Antibody Fv variants against DNA-binding protein G5P

The target is DNA-binding protein G5P: MSVKVTVLKNEIDERGGSFKNDAGDNVEYTTRKQKAKLETGGFAYPFDVRLDKGQPGYPEGEYELDIESMLQVNKGVASLSKFTVLRPLHKAAPRAATP

The starting Fv, with heavy (HC) and light (LC) chains each numbered sequentially: VH: QVQLVQSGAEVKKPGASVKVSCKASGYRFTNAAIHWVRQAPGQGLEWVGWIMPHNTVTFYAQKFRGRVTMTRDTSISTAYMELSRLRSDDTAVYYCARTDYSTDTGSFDYWGRGTLVTVSS VL: QAVLTQPPSVSGAPGQRVTISCTGSSSNKVNIKYVHWYQQLPGTAPKLLIYGNNNRPSGVPDRFSGSKSGTSASLAITGLQAEDEADYYCQSTGKKNDAPVFGGGTQLTVL

Backbone model:
Amino acid sequence: MSVKVTVLKNEIDERGGSFKNDAGDNVEYTTRKQKAKLETGGFAYPFDVRLDKGQPGYPEGEYELDIESMLQVNKGVASLSKFTVLRPLHKAAPRAATP
Amino acid sequence: QVQLVQSGAEVKKPGASVKVSCKASGYRFTNAAIHWVRQAPGQGLEWVGWIMPHNTVTFYAQKFRGRVTMTRDTSISTAYMELSRLRSDDTAVYYCARTDYSTDTGSFDYWGRGTLVTVSS
Amino acid sequence: QAVLTQPPSVSGAPGQRVTISCTGSSSNKVNIKYVHWYQQLPGTAPKLLIYGNNNRPSGVPDRFSGSKSGTSASLAITGLQAEDEADYYCQSTGKKNDAPVFGGGTQLTVL
């Protein structure tokens, strides 16, 4: 089952913040997000594509959510990365794929 | 010891295509975007496009859309840029560069040595 | 159109201080949060000199420094040496795309 993500804006919403950790240190952070639409099960949802360090923003357009690349396993527990991974939308094509 | 090793110089006639390679080593190839930047003789740096190696998403400068294709082969940590329908003003040194993913500032911390492409009749 | 403007040339004598400016032509079209600087010696690839406005990578002498104020950035070179004779480029990004934006370059001559 594929999950379609449409990136609506190539503009990146970048926000900074800070918090104090358990040791009392001030820790700064940055988030980089693009507005998108996620479609699954016949429904459409507002969705933020969260970008990882060093990754440029996605061009506007349609993608598949790459759930397999987002999958993490830590001490036997599966979860999804907070950073979105998209891949080009799979096209109907000849059986043989090329890289 | 991060390195980006590019293929050798090319001489082409107008109308031909060229494919330049950029082999990465010393880091996990899929961690950083690869950019292609060209420099005509005596001129400044001109951005051509980028590829995300982990998912093959590309973005090209408008000037090159329809003539450039960027690809990669993760099994040999190599990025490629192919430019078609060459003309004499495509004569330039073509560099690959990686995005610095450790600082998230958008700098290019490592560059290939460049590949001279000469287009002449 | 995102544009970063640099002077086409600057010069200085050995031991002097020179600065190279980098100015966004339209602040609403260029992301001026981070400005980076590259040194390009003749016949070589660009080399990262300053990243994130004012940080030096390992191996870059402390006589190179960067600064930024609003939409303007500056590269300063103190104690100018003959080997500093090169082209210098600033770089940032466009606000409406992730395309890098390069300045036109500055040719530094050591007199």

All structures and binding outcomes here are computed predictions, not measurements.

The first step is HC Y101L in CDR-H3, where the tyrosine grazes target K53 and G54. The mutation is expected to hurt badly, and the starting design remains the incumbent. No reliable pose emerges; perhaps the ring supports the loop's shape.

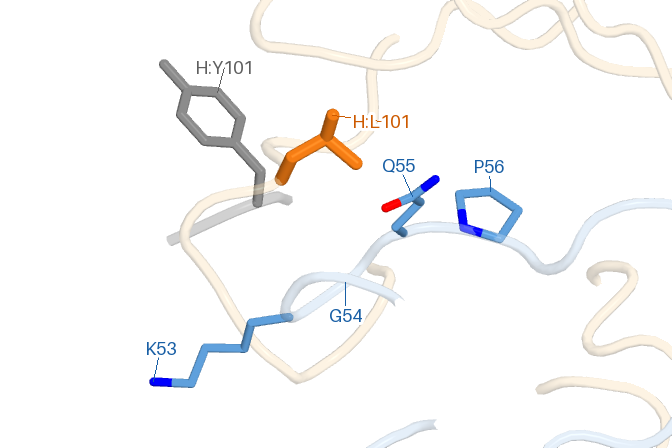
HC Y101L, with the old side chain gray, the new one orange, and target K53, G54, Q55 and P56 blue. Here and below, any dashes link polar atoms that lie close in one sampled model; the text counts only contacts that most of the models share.

HC T99S changes a CDR-H3 threonine that rests against target G54. The variant is predicted to bind more weakly and is dropped. Its placement is uncertain, but the missing methyl group may have supplied close packing against the glycine.

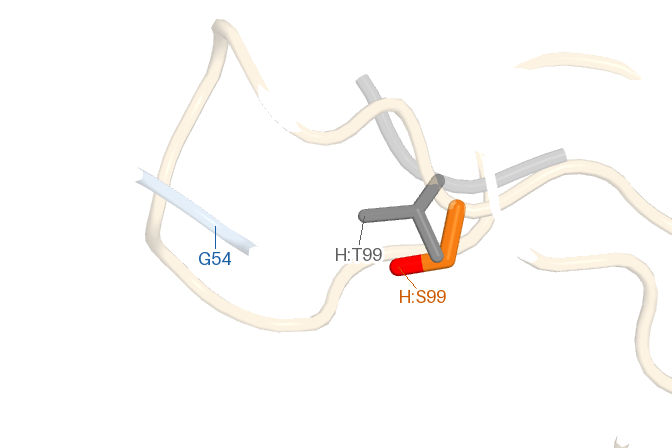
HC T99S beside target G54.

Next comes HC H54L + HC N55L in CDR-H2. The histidine brushes target Q55, Y58 and V85; the asparagine hydrogen-bonds to target Y58 and the L86 backbone and lies against R87. The pair is computed to be strongly unfavorable and is discarded. No dependable pose results. Leucine cannot reproduce the asparagine's side-chain bonds, a plausible cause, although neither mutation is tested alone.

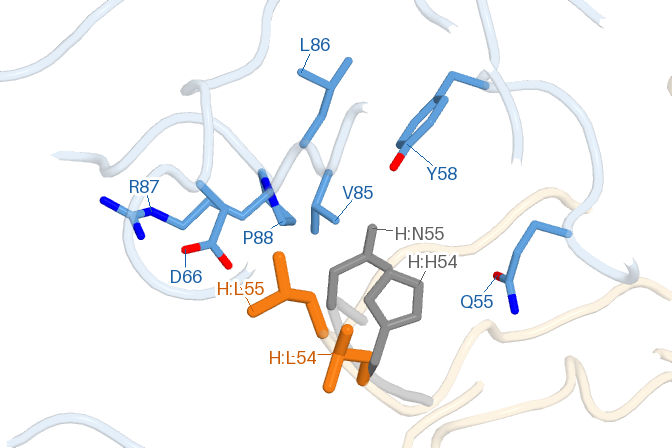
HC H54L + HC N55L, laid onto the earlier pose, near target Q55, Y58, V85, L86 and R87.

HC H54I replaces only the histidine, with its faint contacts to target Q55, Y58 and V85. The variant is predicted to bind more tightly and becomes the incumbent. Isoleucine packs against target V85, and HC A33 gains a backbone hydrogen bond with target G54. Pairing two branched hydrophobic side chains probably seats the heavy chain better.

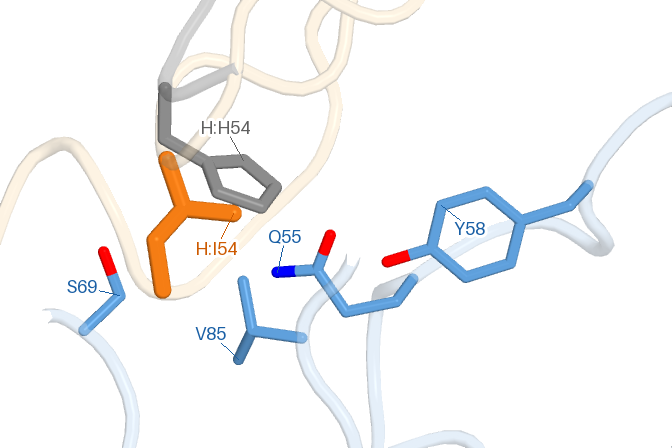
HC H54I with target Q55, Y58, S69 and V85.

HC Y101F removes the hydroxyl from a tyrosine now leaning on target K53. It is expected to hurt and is not kept. Phenylalanine instead meets target D52, Q55 and P56 and forms a backbone bond with G54. The hydrogen bonds from HC N31 to target Q55 and HC A33 to target G54 disappear, as does HC M52's contact with target P56, suggesting a costly shift in docking.

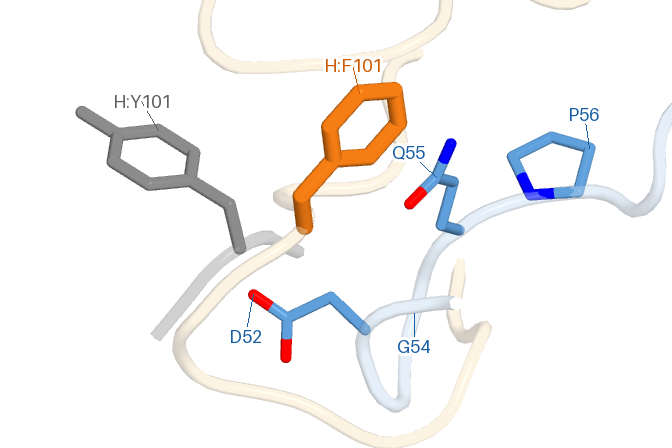
HC Y101F, with the old binder laid onto the new pose, near target D52, G54, Q55 and P56.

HC T103D alters a CDR-H3 threonine with no lasting target contact. It is computed to be highly unfavorable, so the incumbent stands. The complex cannot be placed reliably, and contacts do not explain the loss.

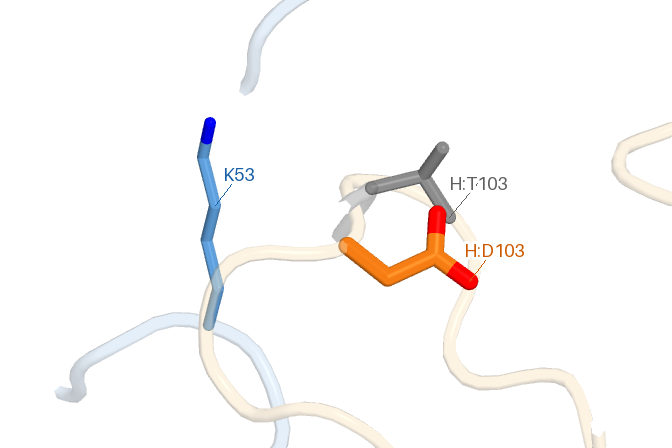
HC T103D, laid onto the earlier pose, near target K53.

HC D104Q neutralizes an aspartate lying against target K53. The variant is predicted to bind more weakly and is set aside. Glutamine keeps that contact, but the HC N31 and HC A33 backbone bonds are lost, along with LC K33's packing against target E14. A negative charge may better suit the nearby target K53 and R32.

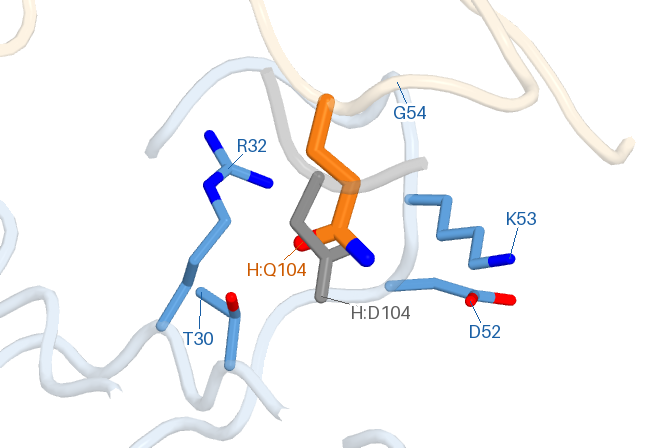
HC D104Q with target R32, D52, K53 and G54.

In CDR-L3, LC K95N replaces a lysine that skims target N10, E11 and I12. This step is expected to hurt and leaves the incumbent in place. Asparagine makes a backbone bond with target I12, and HC Y101 reaches target Q55 and P56. These gains apparently fail to offset losing the HC N31 and HC A33 bonds and LC K96's contact with target N10.

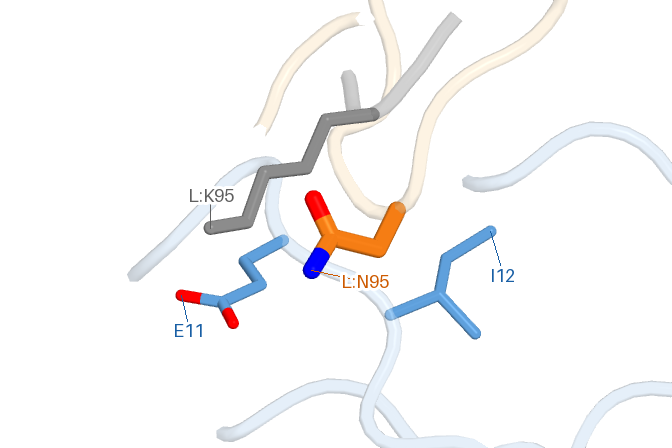
LC K95N beside target E11 and I12.

LC Y34Q changes a CDR-L1 tyrosine hydrogen-bonded to target E14. The variant is predicted to bind far more weakly and is dropped. Glutamine finds no steady partner, LC K33 loses its packing against target E14, and the HC N31 bond breaks. HC D104 now lies near that same glutamate, probably adding repulsion.

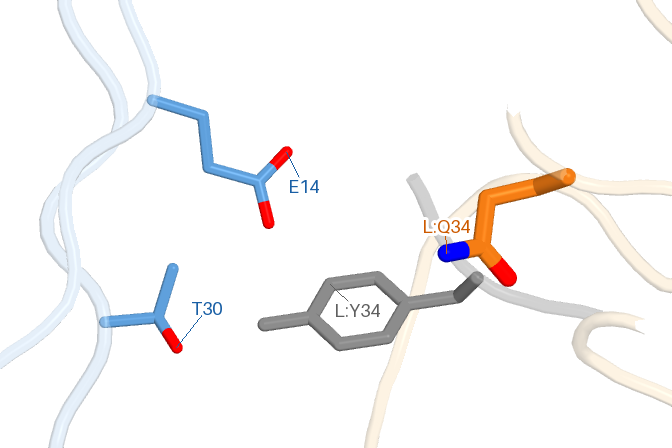
LC Y34Q with target E14 and T30.

HC T103S + LC K95N changes the threonine that lacks a steady partner and the lysine that skims target N10, E11 and I12. The pair is computed to be favorable, and both mutations enter the incumbent. LC N95 again bonds to the target I12 backbone, LC K33 loses its packing against target E14, and HC S103 makes no lasting contact. Since LC K95N alone is expected to hurt, the serine appears to tip the balance in this combination, perhaps through loop conformation.

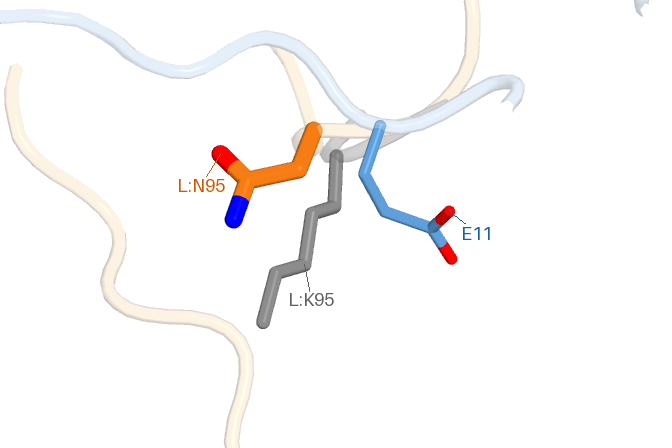
LC K95N, one mutation of the pair, beside target E11.

LC Y34E replaces a tyrosine that now only grazes target E14. It is expected to hurt severely and is discarded. No trustworthy pose forms. The two glutamates may repel, but neutral glutamine also fares poorly here, suggesting that the tyrosine itself matters.

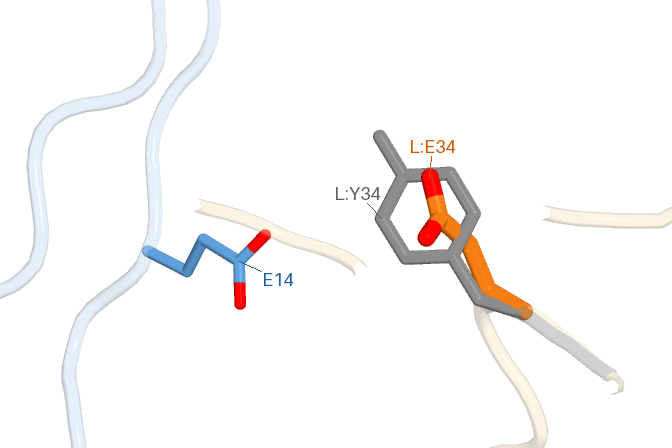
LC Y34E, laid onto the earlier pose, near target E14.

The next step is HC N55I + HC S103G. The asparagine hydrogen-bonds to target Y58 and the L86 backbone and also packs against L86; the serine has no steady partner. The variant is predicted to bind much more weakly and is not retained. Its pose is unresolved. Lost hydrogen bonds, a looser CDR-H3 or both could be responsible.

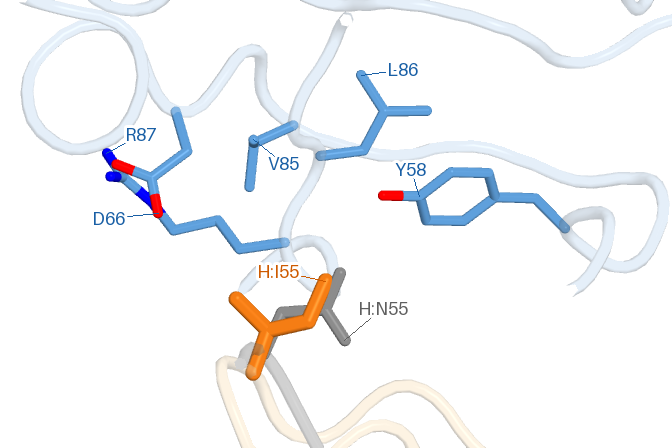
HC N55I, laid onto the earlier pose, near target Y58, V85, L86 and R87.

HC S103L changes only that serine, which makes no persistent target contact. It is computed to be very unfavorable, and serine stays. There is no reliable pose to explain why. Together with the other variants here, it suggests that the loop prefers a small, neutral, polar residue.

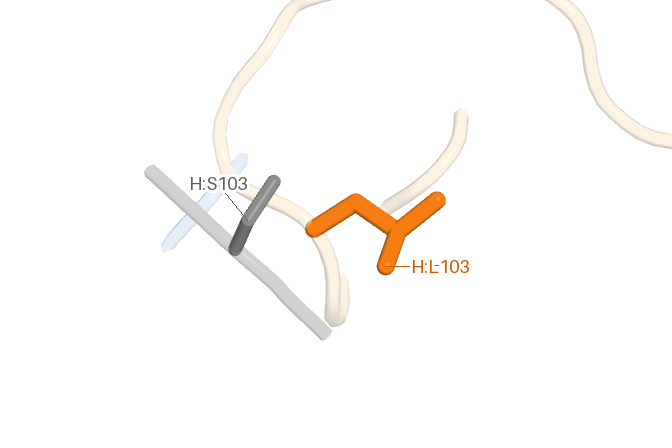
HC S103L, with no target residue close enough to draw.

LC T93R replaces a CDR-L3 threonine that has no steady hold on the target. It is expected to help and joins the incumbent. Arginine forms a salt bridge with target E14 and packs against R32, despite their like charges. LC K96 trades its contact with target N10 for a salt bridge to E11, and HC D104 bonds to the target G54 backbone. These attractions probably outweigh the repulsion.

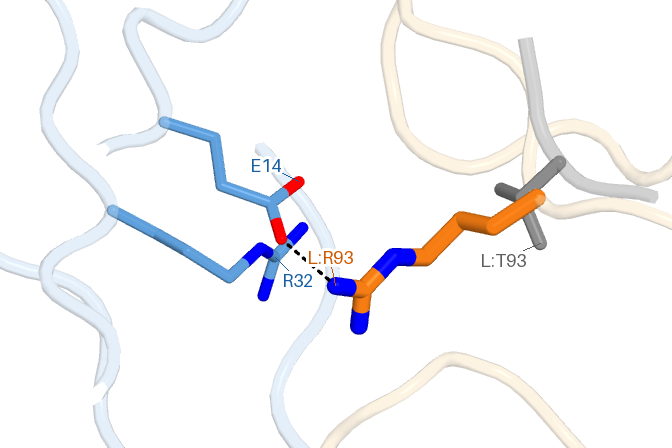
LC T93R with target E14 and R32.

HC F59D changes a CDR-H2 phenylalanine lying across target P59, R95, A96 and A97. The variant is predicted to bind more weakly and is dropped. Aspartate retains only the proline contact, neighboring packing rearranges, and LC N97 loses its bond to the target G57 backbone. A short carboxylate probably cannot cover the surface that the ring does.

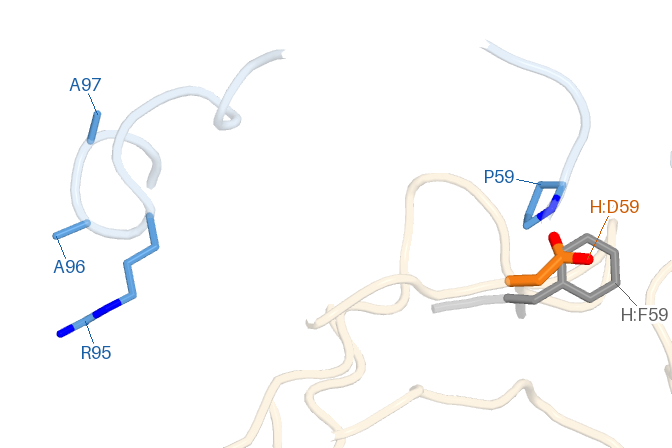
HC F59D with target P59, R95, A96 and A97.

In CDR-H1, HC T30R + HC A33Y changes a threonine whose backbone bonds to target Q55 and an alanine that bonds to the target G54 backbone and touches P56. The pair is expected to hurt greatly and is discarded. No credible pose remains. Tyrosine may crowd the target loop, though the arginine's effect cannot be separated.

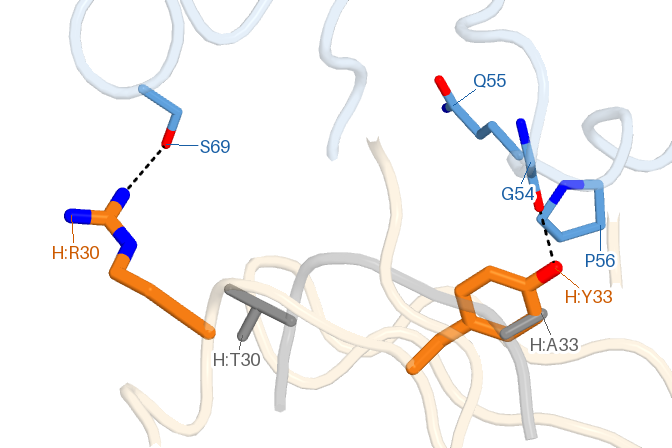
HC T30R + HC A33Y with target G54, Q55, P56 and S69.

HC T58P alters a CDR-H2 threonine in light contact with target P59 and P94. It is computed to be strongly unfavorable, leaving the incumbent unchanged. The docking becomes uncertain. Proline restricts the backbone and removes an amide hydrogen, which may displace the packing residues on either side.

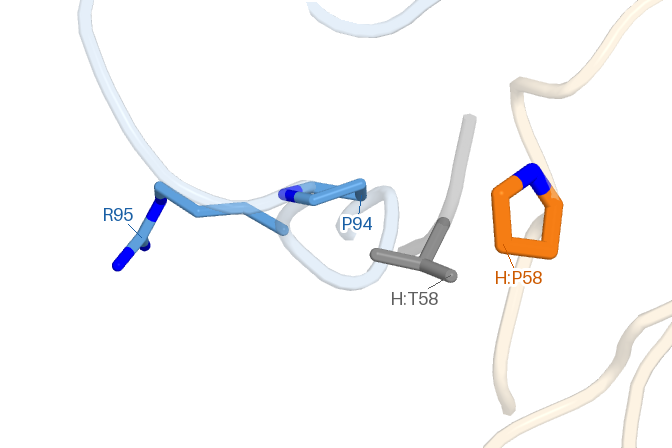
HC T58P near target P94 and R95.

HC A33L enlarges the alanine that bonds to the target G54 backbone and touches P56. The variant is predicted to bind far more weakly and is not kept. Leucine still meets the proline, but HC Y101 takes over the glycine bond. Despite some new packing elsewhere, HC T30 and HC N31 lose their bonds to target Q55, and HC W50 leaves target G57. The extra bulk probably pushes CDR-H1 away.

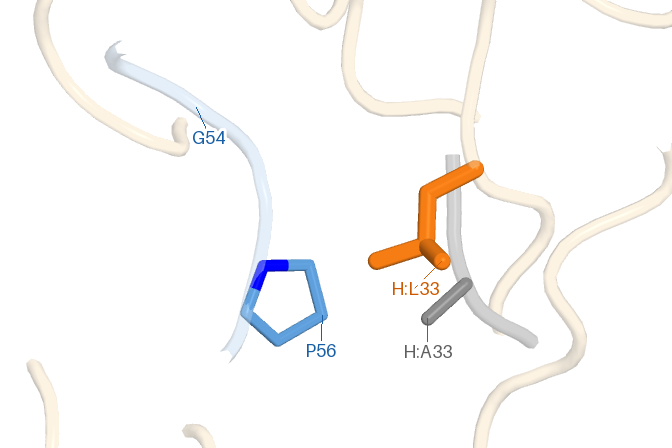
HC A33L beside target G54 and P56.

The best design carries HC H54I + HC T103S + LC T93R + LC K95N and is predicted to bind far more tightly than the start, with a confidently modelled interface: VH: QVQLVQSGAEVKKPGASVKVSCKASGYRFTNAAIHWVRQAPGQGLEWVGWIMPINTVTFYAQKFRGRVTMTRDTSISTAYMELSRLRSDDTAVYYCARTDYSSDTGSFDYWGRGTLVTVSS VL: QAVLTQPPSVSGAPGQRVTISCTGSSSNKVNIKYVHWYQQLPGTAPKLLIYGNNNRPSGVPDRFSGSKSGTSASLAITGLQAEDEADYYCQSRGNKNDAPVFGGGTQLTVL

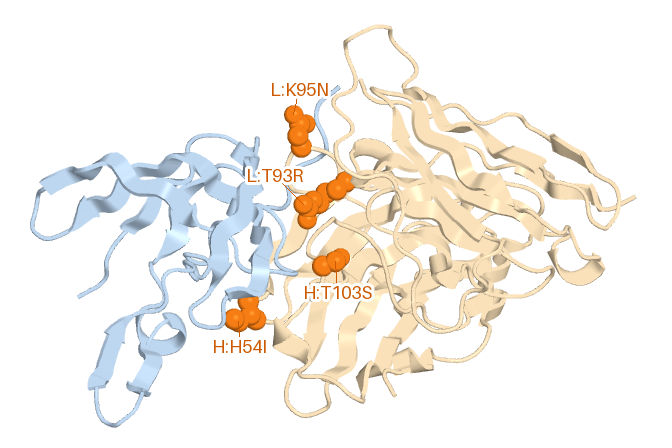
The final complex, with the target pale blue, the binder pale orange and the side chains that differ from the start as orange spheres.

The predictions favor a close fit around the target loop from K53 to P59. Small HC A33 appears to let the CDR-H1 backbone bond to target G54 and Q55, while HC T99, HC Y101 and acidic HC D104 hold target K53 and G54. CDR-H2 supplies hydrophobic packing through HC W50, HC M52 and HC V57, with branched HC I54 against target V85 and aromatic HC F59 spanning target P59 and R95 to A97. Polar HC N55 adds hydrogen bonds, though its importance is inferred only from paired mutations.

On the light chain, the predictions favor basic LC R93 and LC K96 opposite target E14 and E11, with LC Y34 retained. LC N95 is favored only alongside small, polar HC S103. They disfavor bulk at HC 33, proline at HC 58, aspartate or leucine at HC 103, neutralizing HC D104, and replacing HC F59, HC Y101 or LC Y34. Even residues with little target contact can be costly to change.